# Fitting a nanobody to an acyl carrier protein

The nanobody covered a surface of a Rhodospirillales acyl carrier protein where helix ends and both chain termini came together, placing hydrophobic side chains beside exposed backbone. All structures and outcomes here were computed rather than measured, with binding judged by how a structure prediction model rated each interface.

Target sequence: MLPLQDIRTGVVTALARTTDAPETGVNLSGTLDQLGVDSLAFLRLKLILEKTFGVGLPDDFGDRLATGNDVVACVADALKSPVL

Starting nanobody: QVQLQESGGGLVQAGGSLRLSCAASGTTSGFVFTGWYRQAPGKERELVAVINHLGNTKYADSVKSRFTISRDNAKNTVYLQMNSLKPEDTAVYYCAAHSFLGGGTTYWGQGTQVTVSS

Predicted structure:
Amino acid sequence: MLPLQDIRTGVVTALARTTDAPETGVNLSGTLDQLGVDSLAFLRLKLILEKTFGVGLPDDFGDRLATGNDVVACVADALKSPVL
Amino acid sequence: QVQLQESGGGLVQAGGSLRLSCAASGTTSGFVFTGWYRQAPGKERELVAVINHLGNTKYADSVKSRFTISRDNAKNTVYLQMNSLKPEDTAVYYCAAHSFLGGGTTYWGQGTQVTVSS
């Protein structure tokens, strides 16, 4: 079972890769704008998360996301169903 | 670092059973799912069964009700119980595990041959 902290770790890595930023600068409490995720970076973030966790994220993935922690919750929910 | 070792393959008559094992050595931290794939000669590798970190499972339609995937966390081992085997189940069976580490890394075993004779 992946504890929540492992999911957070993977999301931090994905955000850092999306924005070409160091992982140490990623604050999950920040808004996606504060984290440097604009509309184009958001599409990149979705693909990186799908590859990282081996999940499918919904087409409306970003519609209700405000912060990095919202991304974590969305990934945690997606991890409930096996996908290949 | 992570190595997967399959065992339990072999020759079996149609209608028979085999149990495959996939033992992980090294760290299993970050594993999201572990699964079994198979590849018959001249065919593409196909998903057989997968078990995720919560224990939820998915199966290929061709093996539903005949195959069961399970996990023993104490042994870091995933099993595939294969019942009512058919000649069309003949393939090399590969264990694969996906970790979220490294931006998503899939580890593969070397494969184990399953041959089902009529």

Residues are numbered sequentially along each chain, without an antibody numbering scheme. Of the binder's three binding loops, CDR1 lay against target Gly54, CDR2 reached target Met1, Leu2 and the stretch around Lys80, and CDR3 met the target helices bearing Asp6 and Thr52. Each candidate was made from the working design, the best one up to that point.

## Asn52Met

Binder Asn52, in CDR2, formed hydrogen bonds to the backbone of target Leu79 and Lys80. With methionine in its place, computed binding went down sharply, and the model could not place the nanobody reliably. Methionine has no side-chain hydrogen-bond donor, so the loss of those bonds was the likely cause.

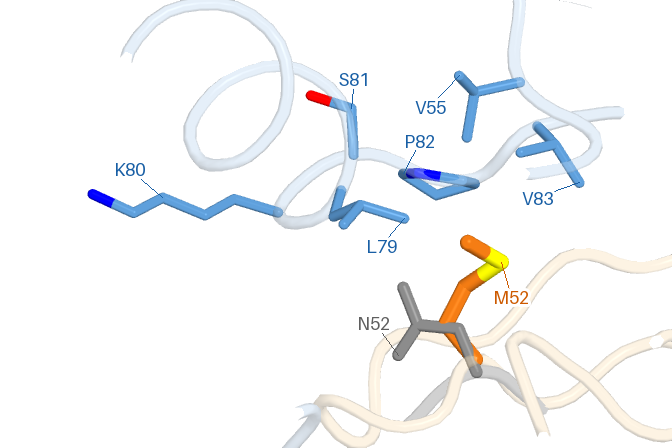
Asn52Met near target Leu79, Lys80 and Pro82, with the old side chain gray, the new one orange and target residues blue. Each close-up shows one of several predicted models, with close polar atoms joined by dashes; the discussion ignores those that don't recur across predictions.

## Phe33Glu + Ser99Gln

Binder Phe33, in CDR1, rested on target Gly54, while Ser99 in CDR3 only grazed target Thr52. Changing them to glutamate and glutamine was predicted to be very damaging. No dependable binding arrangement emerged, and the effect of the new charge could not be separated from that of the longer CDR3 side chain.

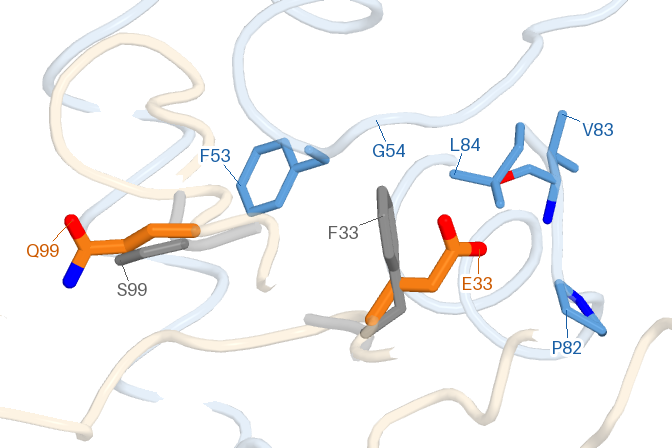
Phe33Glu + Ser99Gln, overlaid on the working design's pose, near target Gly54, Pro82 and Leu84.

## Thr57Leu + His98Ser

This candidate put leucine at binder Thr57, which brushed target Pro82, and serine at binder His98, which hydrogen-bonded to the backbone of target Lys51 and Thr52. It was far inferior by the score, and its placement was uncertain. Serine was probably too short to reach that helix end, although the leucine may also have contributed.

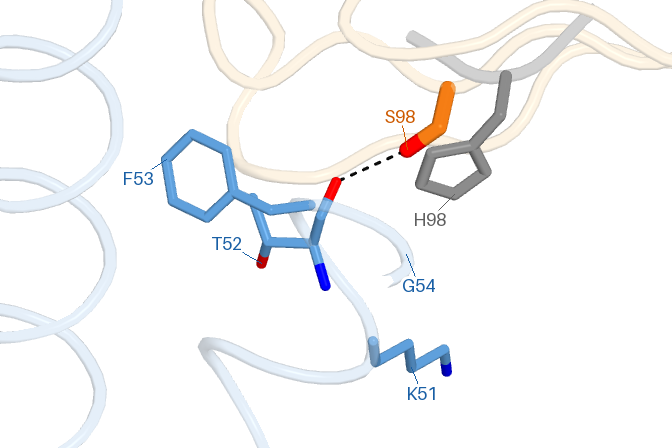
His98Ser beside target Lys51, Thr52, Phe53 and Gly54.

## Asn52Tyr + Asn56Ile

Two CDR2 asparagines became tyrosine and isoleucine. Both had hydrogen-bonded to the backbone of target Lys80, with Asn52 also bonding to target Leu79 and Asn56 leaning on target Pro82. Computed binding fell steeply, leaving no trustworthy pose. Given the earlier methionine result, losing Asn52 could have been enough, though this pair did not isolate it.

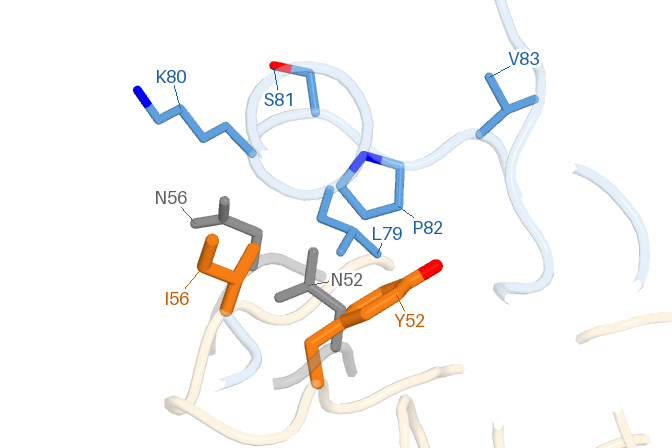
Asn52Tyr + Asn56Ile along target Leu79 to Val83.

## His53Pro + Ser99Gly

Proline replaced binder His53, which lay against target Met1, Leu2 and Leu79 and shared a backbone-to-backbone hydrogen bond with Met1. Glycine replaced binder Ser99, at the edge of target Thr52. The pair was predicted to be severely damaging, and the complex was poorly defined. Proline lacks a backbone NH and restricts a loop, whereas glycine loosens one, so either might have disturbed the fit.

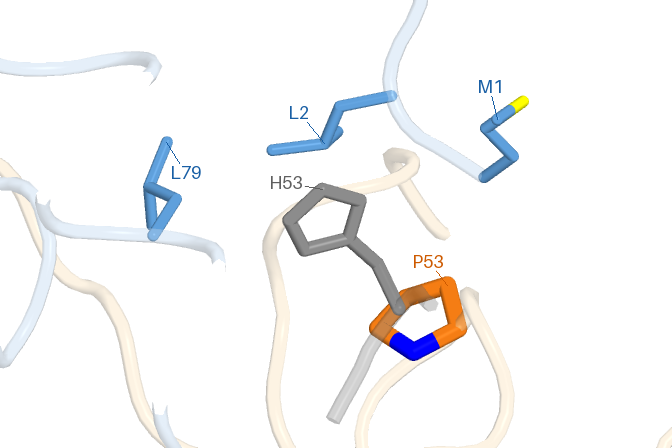
His53Pro, overlaid on the working design's pose, near target Met1, Leu2 and Leu79.

## Leu54Val + Phe100Glu

Binder Leu54, which touched target Met1 and Lys80, became valine. Binder Phe100, whose ring sat among target Leu2, Asp6, Thr9, Gly10, Thr52 and Phe53, became glutamate. The candidate was far inferior by the score and could not be positioned with confidence. A negative charge in a partly hydrophobic patch beside target Asp6 was a plausible cause, with the valine's share unknown.

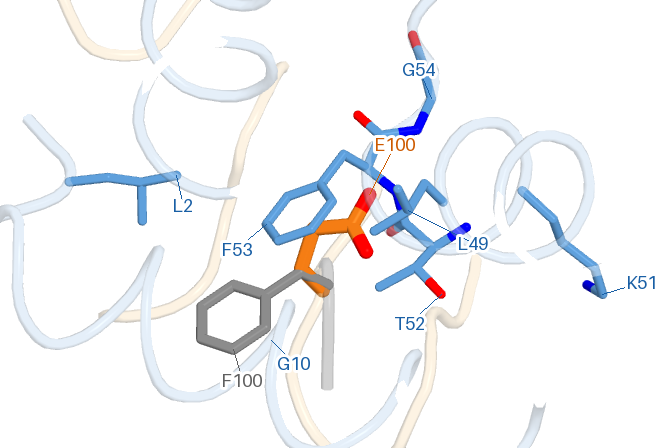
Phe100Glu, overlaid on the working design's pose, near target Leu2, Gly10, Thr52 and Phe53.

## Gly103Tyr

Binder Gly103, in CDR3, used its backbone to hydrogen-bond to target Thr52. Tyrosine here was predicted to be tolerated, with computed binding about level, and was not carried forward. The new residue met target Thr13 and Arg17, and its backbone bonded to target Lys51 instead. The added contact may have been offset by the loss of glycine's flexibility.

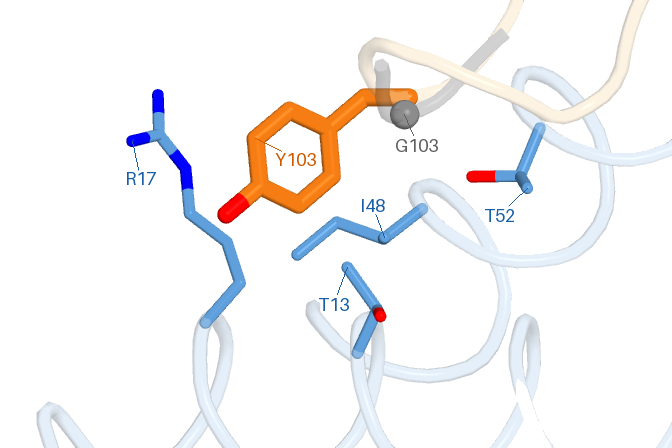
Gly103Tyr near target Thr13, Arg17, Ile48 and Thr52.

## Phe33Val + His98Phe

Valine replaced binder Phe33 over target Gly54, and phenylalanine replaced binder His98 at the backbone of target Lys51 and Thr52. Computed binding went down greatly, with no reliable structure to inspect. Phenylalanine keeps a ring but lacks histidine's hydrogen-bonding nitrogens. This again suggested a polar role for His98, though a second change again clouded the inference.

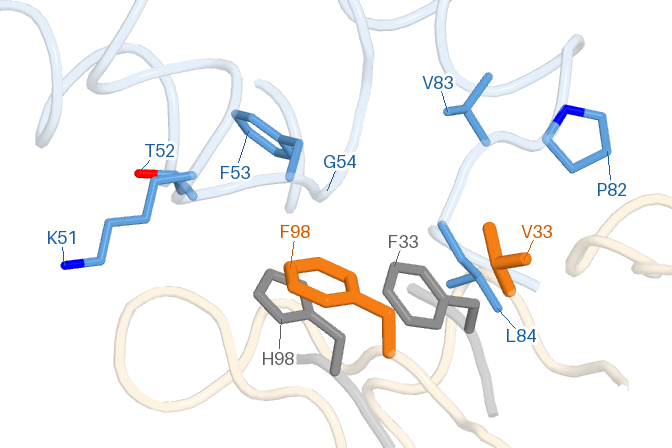
Phe33Val + His98Phe near target Lys51, Thr52, Gly54 and Leu84.

## His53Phe + Ser99Asp

Binder His53, against target Met1, Leu2 and Leu79, became phenylalanine, while binder Ser99, in slight contact with target Thr52, became aspartate. The combination was predicted to be highly damaging, and the model settled on no clear pose. A ring alone may not have substituted for histidine, or the new charge may have been unwelcome.

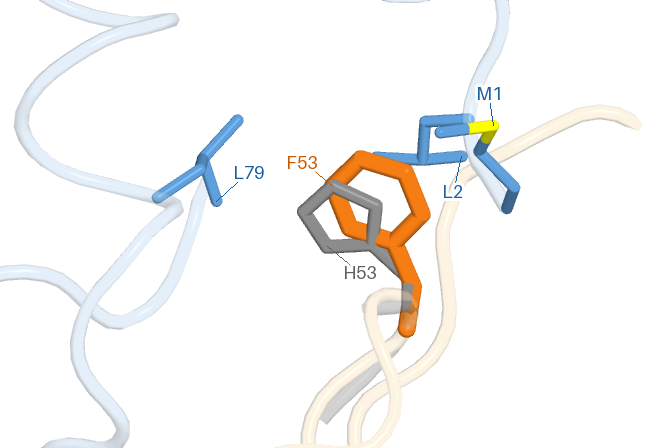
His53Phe, overlaid on the working design's pose, beside target Met1, Leu2 and Leu79.

## His53Val

Binder His53 was next changed alone, putting valine where it had met target Met1, Leu2 and Leu79. This candidate was far inferior by the score, and its position on the target was unresolved. Valine can still form backbone hydrogen bonds, so the histidine side chain itself seemed to matter, perhaps for its combination of flat shape and polarity.

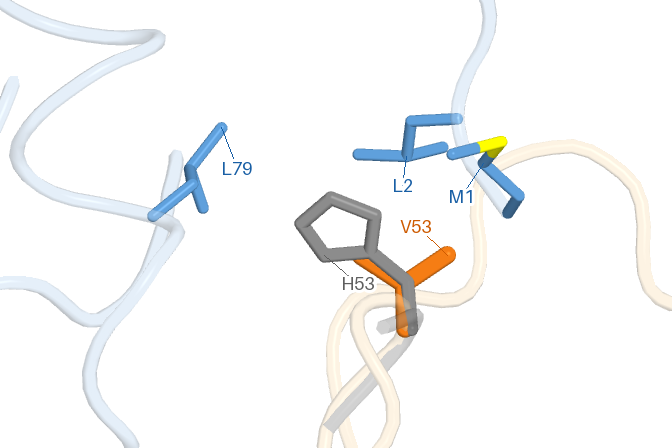
His53Val, overlaid on the working design's pose, with target Met1, Leu2 and Leu79.

## Phe100Asn

Asparagine replaced binder Phe100, which had bridged target Leu2, the helix bearing Asp6, and Thr52 and Phe53. Computed binding dropped a long way. The asparagine hydrogen-bonded to the backbone of target Asp6 and still touched Thr52 and Phe53, but no longer reached Leu2, Thr9 or Gly10. The new bond apparently could not repay the lost nonpolar packing.

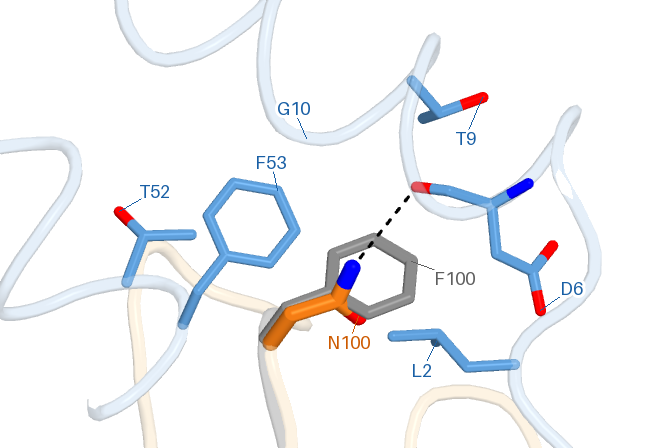
Phe100Asn among target Leu2, Asp6, Thr52 and Phe53.

## Thr57Arg + Lys58Arg

Binder Thr57 skimmed target Pro82, and binder Lys58 lay against it. Changing both to arginine was predicted to be damaging. Each arginine kept its predecessor's contact, but binder Asn56 lost its packing against Pro82. The larger side chains may have nudged this part of CDR2 without gaining anything in return.

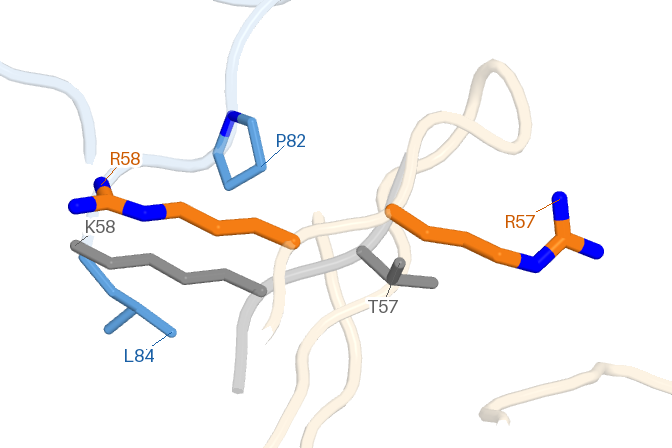
Thr57Arg + Lys58Arg near target Pro82 and Leu84.

## Phe31Trp + Phe33Glu

In CDR1, tryptophan replaced Phe31, which scarcely reached target Leu2, and glutamate replaced Phe33, which covered target Gly54. The candidate was inferior by the score. The tryptophan remained marginal, while the glutamate touched target Pro82 and Leu84 and hydrogen-bonded to the backbone of Val83 and Leu84. These contacts did not explain the decline, although partly burying a charge can be costly.

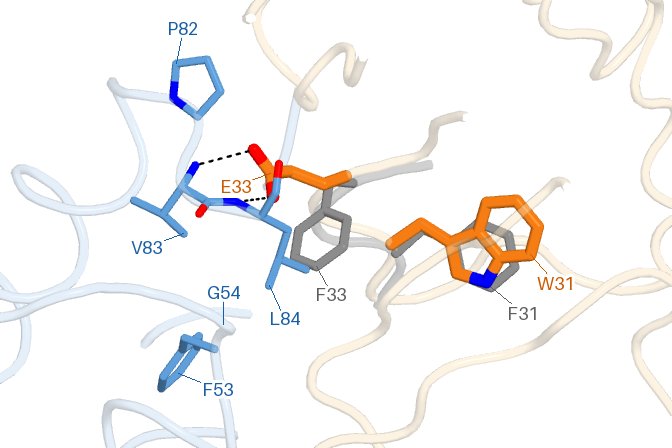
Phe31Trp + Phe33Glu with target Gly54, Pro82, Val83 and Leu84.

## Asn56Tyr

Binder Asn56 hydrogen-bonded to the backbone of target Lys80 and rested on target Pro82. When it alone became tyrosine, computed binding went down. The tyrosine lay against both target residues without the hydrogen bond. A bulky ring may have fitted poorly this close to the target's tail, so the missing bond was not necessarily the cause.

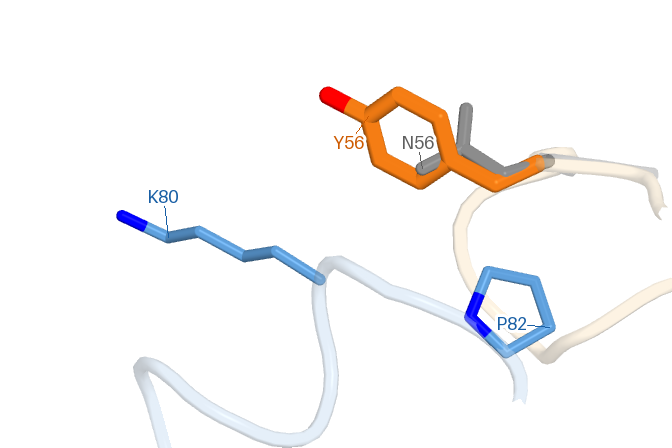
Asn56Tyr beside target Lys80 and Pro82.

## Phe100Met

Methionine replaced binder Phe100 amid target Leu2, Asp6, Thr9, Gly10, Thr52 and Phe53. The change was predicted to be advantageous, and this candidate replaced the starting nanobody as the working design.

Met100 gave up target Thr9 and Gly10 but kept the other contacts, and binder His98 gained packing against target Gly54. Unlike asparagine, methionine preserved both nonpolar character and the reach to target Leu2. Its flexibility probably let it settle more comfortably than the rigid ring.

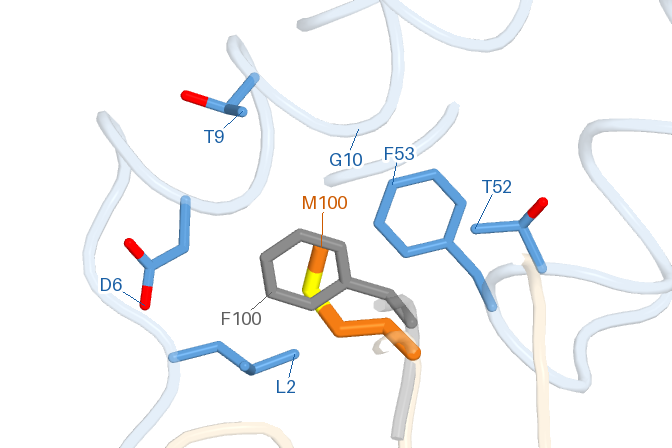
Phe100Met among target Leu2, Asp6, Thr52 and Phe53.

## Thr28Ile + Asn56Ala

Binder Thr28, which had no lasting target contact, became isoleucine, and binder Asn56, at target Lys80 and Pro82, became alanine. Computed binding was essentially unchanged, and neither change was kept.

Ile28 stayed clear of the target, while Ala56 touched Pro82 without bonding to Lys80. Binder Leu54 regained contact with target Met1, and binder His98 lost it with target Gly54. The Asn56 hydrogen bond thus appeared dispensable here, pointing toward bulk as tyrosine's drawback.

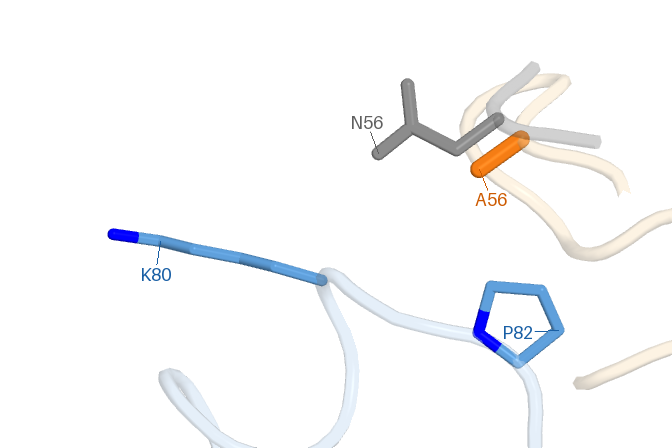
Asn56Ala beside target Lys80 and Pro82.

## Asn52Ser + Gly103Trp

Serine replaced binder Asn52 at the backbone of target Leu79 and Lys80. Tryptophan replaced binder Gly103, whose backbone now bonded to target Lys51. The pair was predicted to be very damaging and gave no credible pose. Since position 103 had accepted tyrosine, suspicion fell on serine's shorter reach, but the still larger tryptophan could not be cleared.

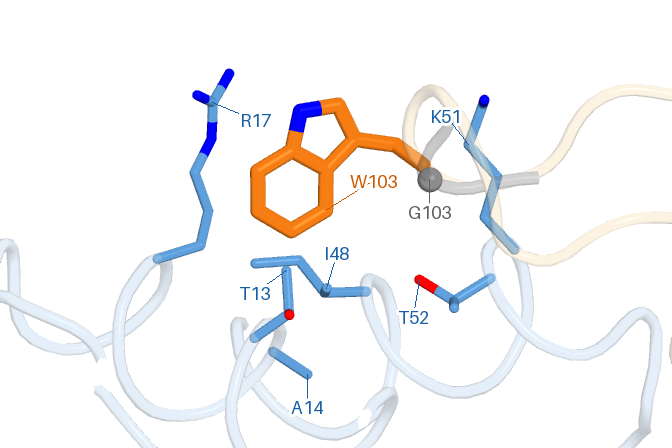
Gly103Trp near target Thr13, Arg17, Lys51 and Thr52.

## Phe33Ala + Leu54Ile

Binder Phe33, on target Gly54, was cut back to alanine, and binder Leu54, on target Lys80, became isoleucine. Computed binding went up, and both changes entered the working design.

Ile54 kept the Lys80 contact, while Ala33 only brushed target Val83 and Leu84. Elsewhere, binder Val32 gained packing against target Leu79. In the binder's framework, Tyr37 took over from Leu47 against target Leu84 and also hydrogen-bonded to its backbone. Removing the ring may have made room for the target's tail, although neither change was tested alone.

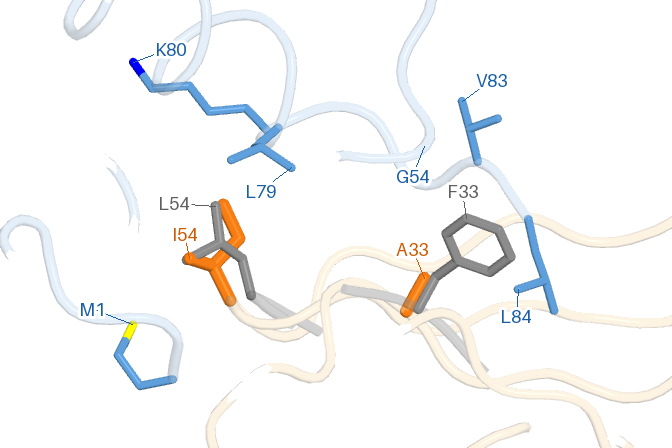
Phe33Ala + Leu54Ile near target Gly54, Leu79, Lys80 and Leu84.

## The resulting design and what the target favored

The best design carried Phe33Ala + Leu54Ile + Phe100Met. It was far superior to the starting nanobody by the score, and its interface was predicted with confidence.

Final sequence: QVQLQESGGGLVQAGGSLRLSCAASGTTSGFVATGWYRQAPGKERELVAVINHIGNTKYADSVKSRFTISRDNAKNTVYLQMNSLKPEDTAVYYCAAHSMLGGGTTYWGQGTQVTVSS

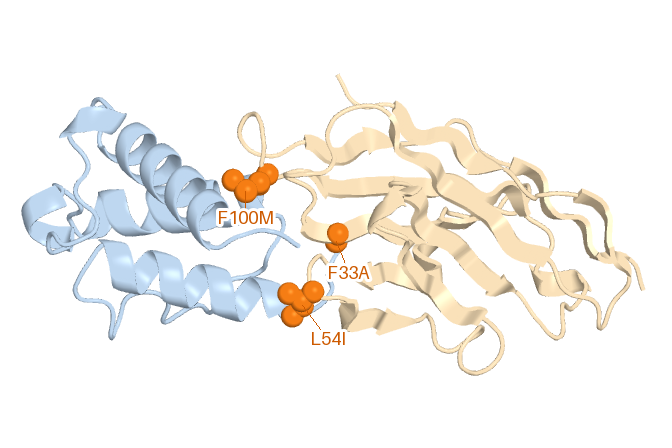
The whole final complex, with the target pale blue, the binder pale orange and the side chains that differ from the start as orange spheres.

The predictions favored a binder that met the target's exposed backbone with well-placed polar side chains. Binder Asn52 bonded to target Leu79 and Lys80, binder His53 engaged target Met1 and Leu2, and binder His98 bonded to target Lys51 and Thr52. Every candidate that altered one of these lost much computed binding, though His98 was never changed alone. The backbones of binder Gly103 and Gly104 added bonds to target Lys51.

At binder position 100, facing target Leu2 and Phe53, the predictions favored a hydrophobic side chain, with methionine ahead of phenylalanine. Along the target's C-terminal stretch, they favored a small residue at binder position 33 together with isoleucine at 54, with binder Val32, Tyr37, Val50 and Lys58 supplying further packing, and a compact asparagine or alanine at 56. By these predictions, the things to avoid were replacing Asn52 or either interface histidine, adding a bulky ring at 56, and putting a polar or, probably, a charged side chain at 100.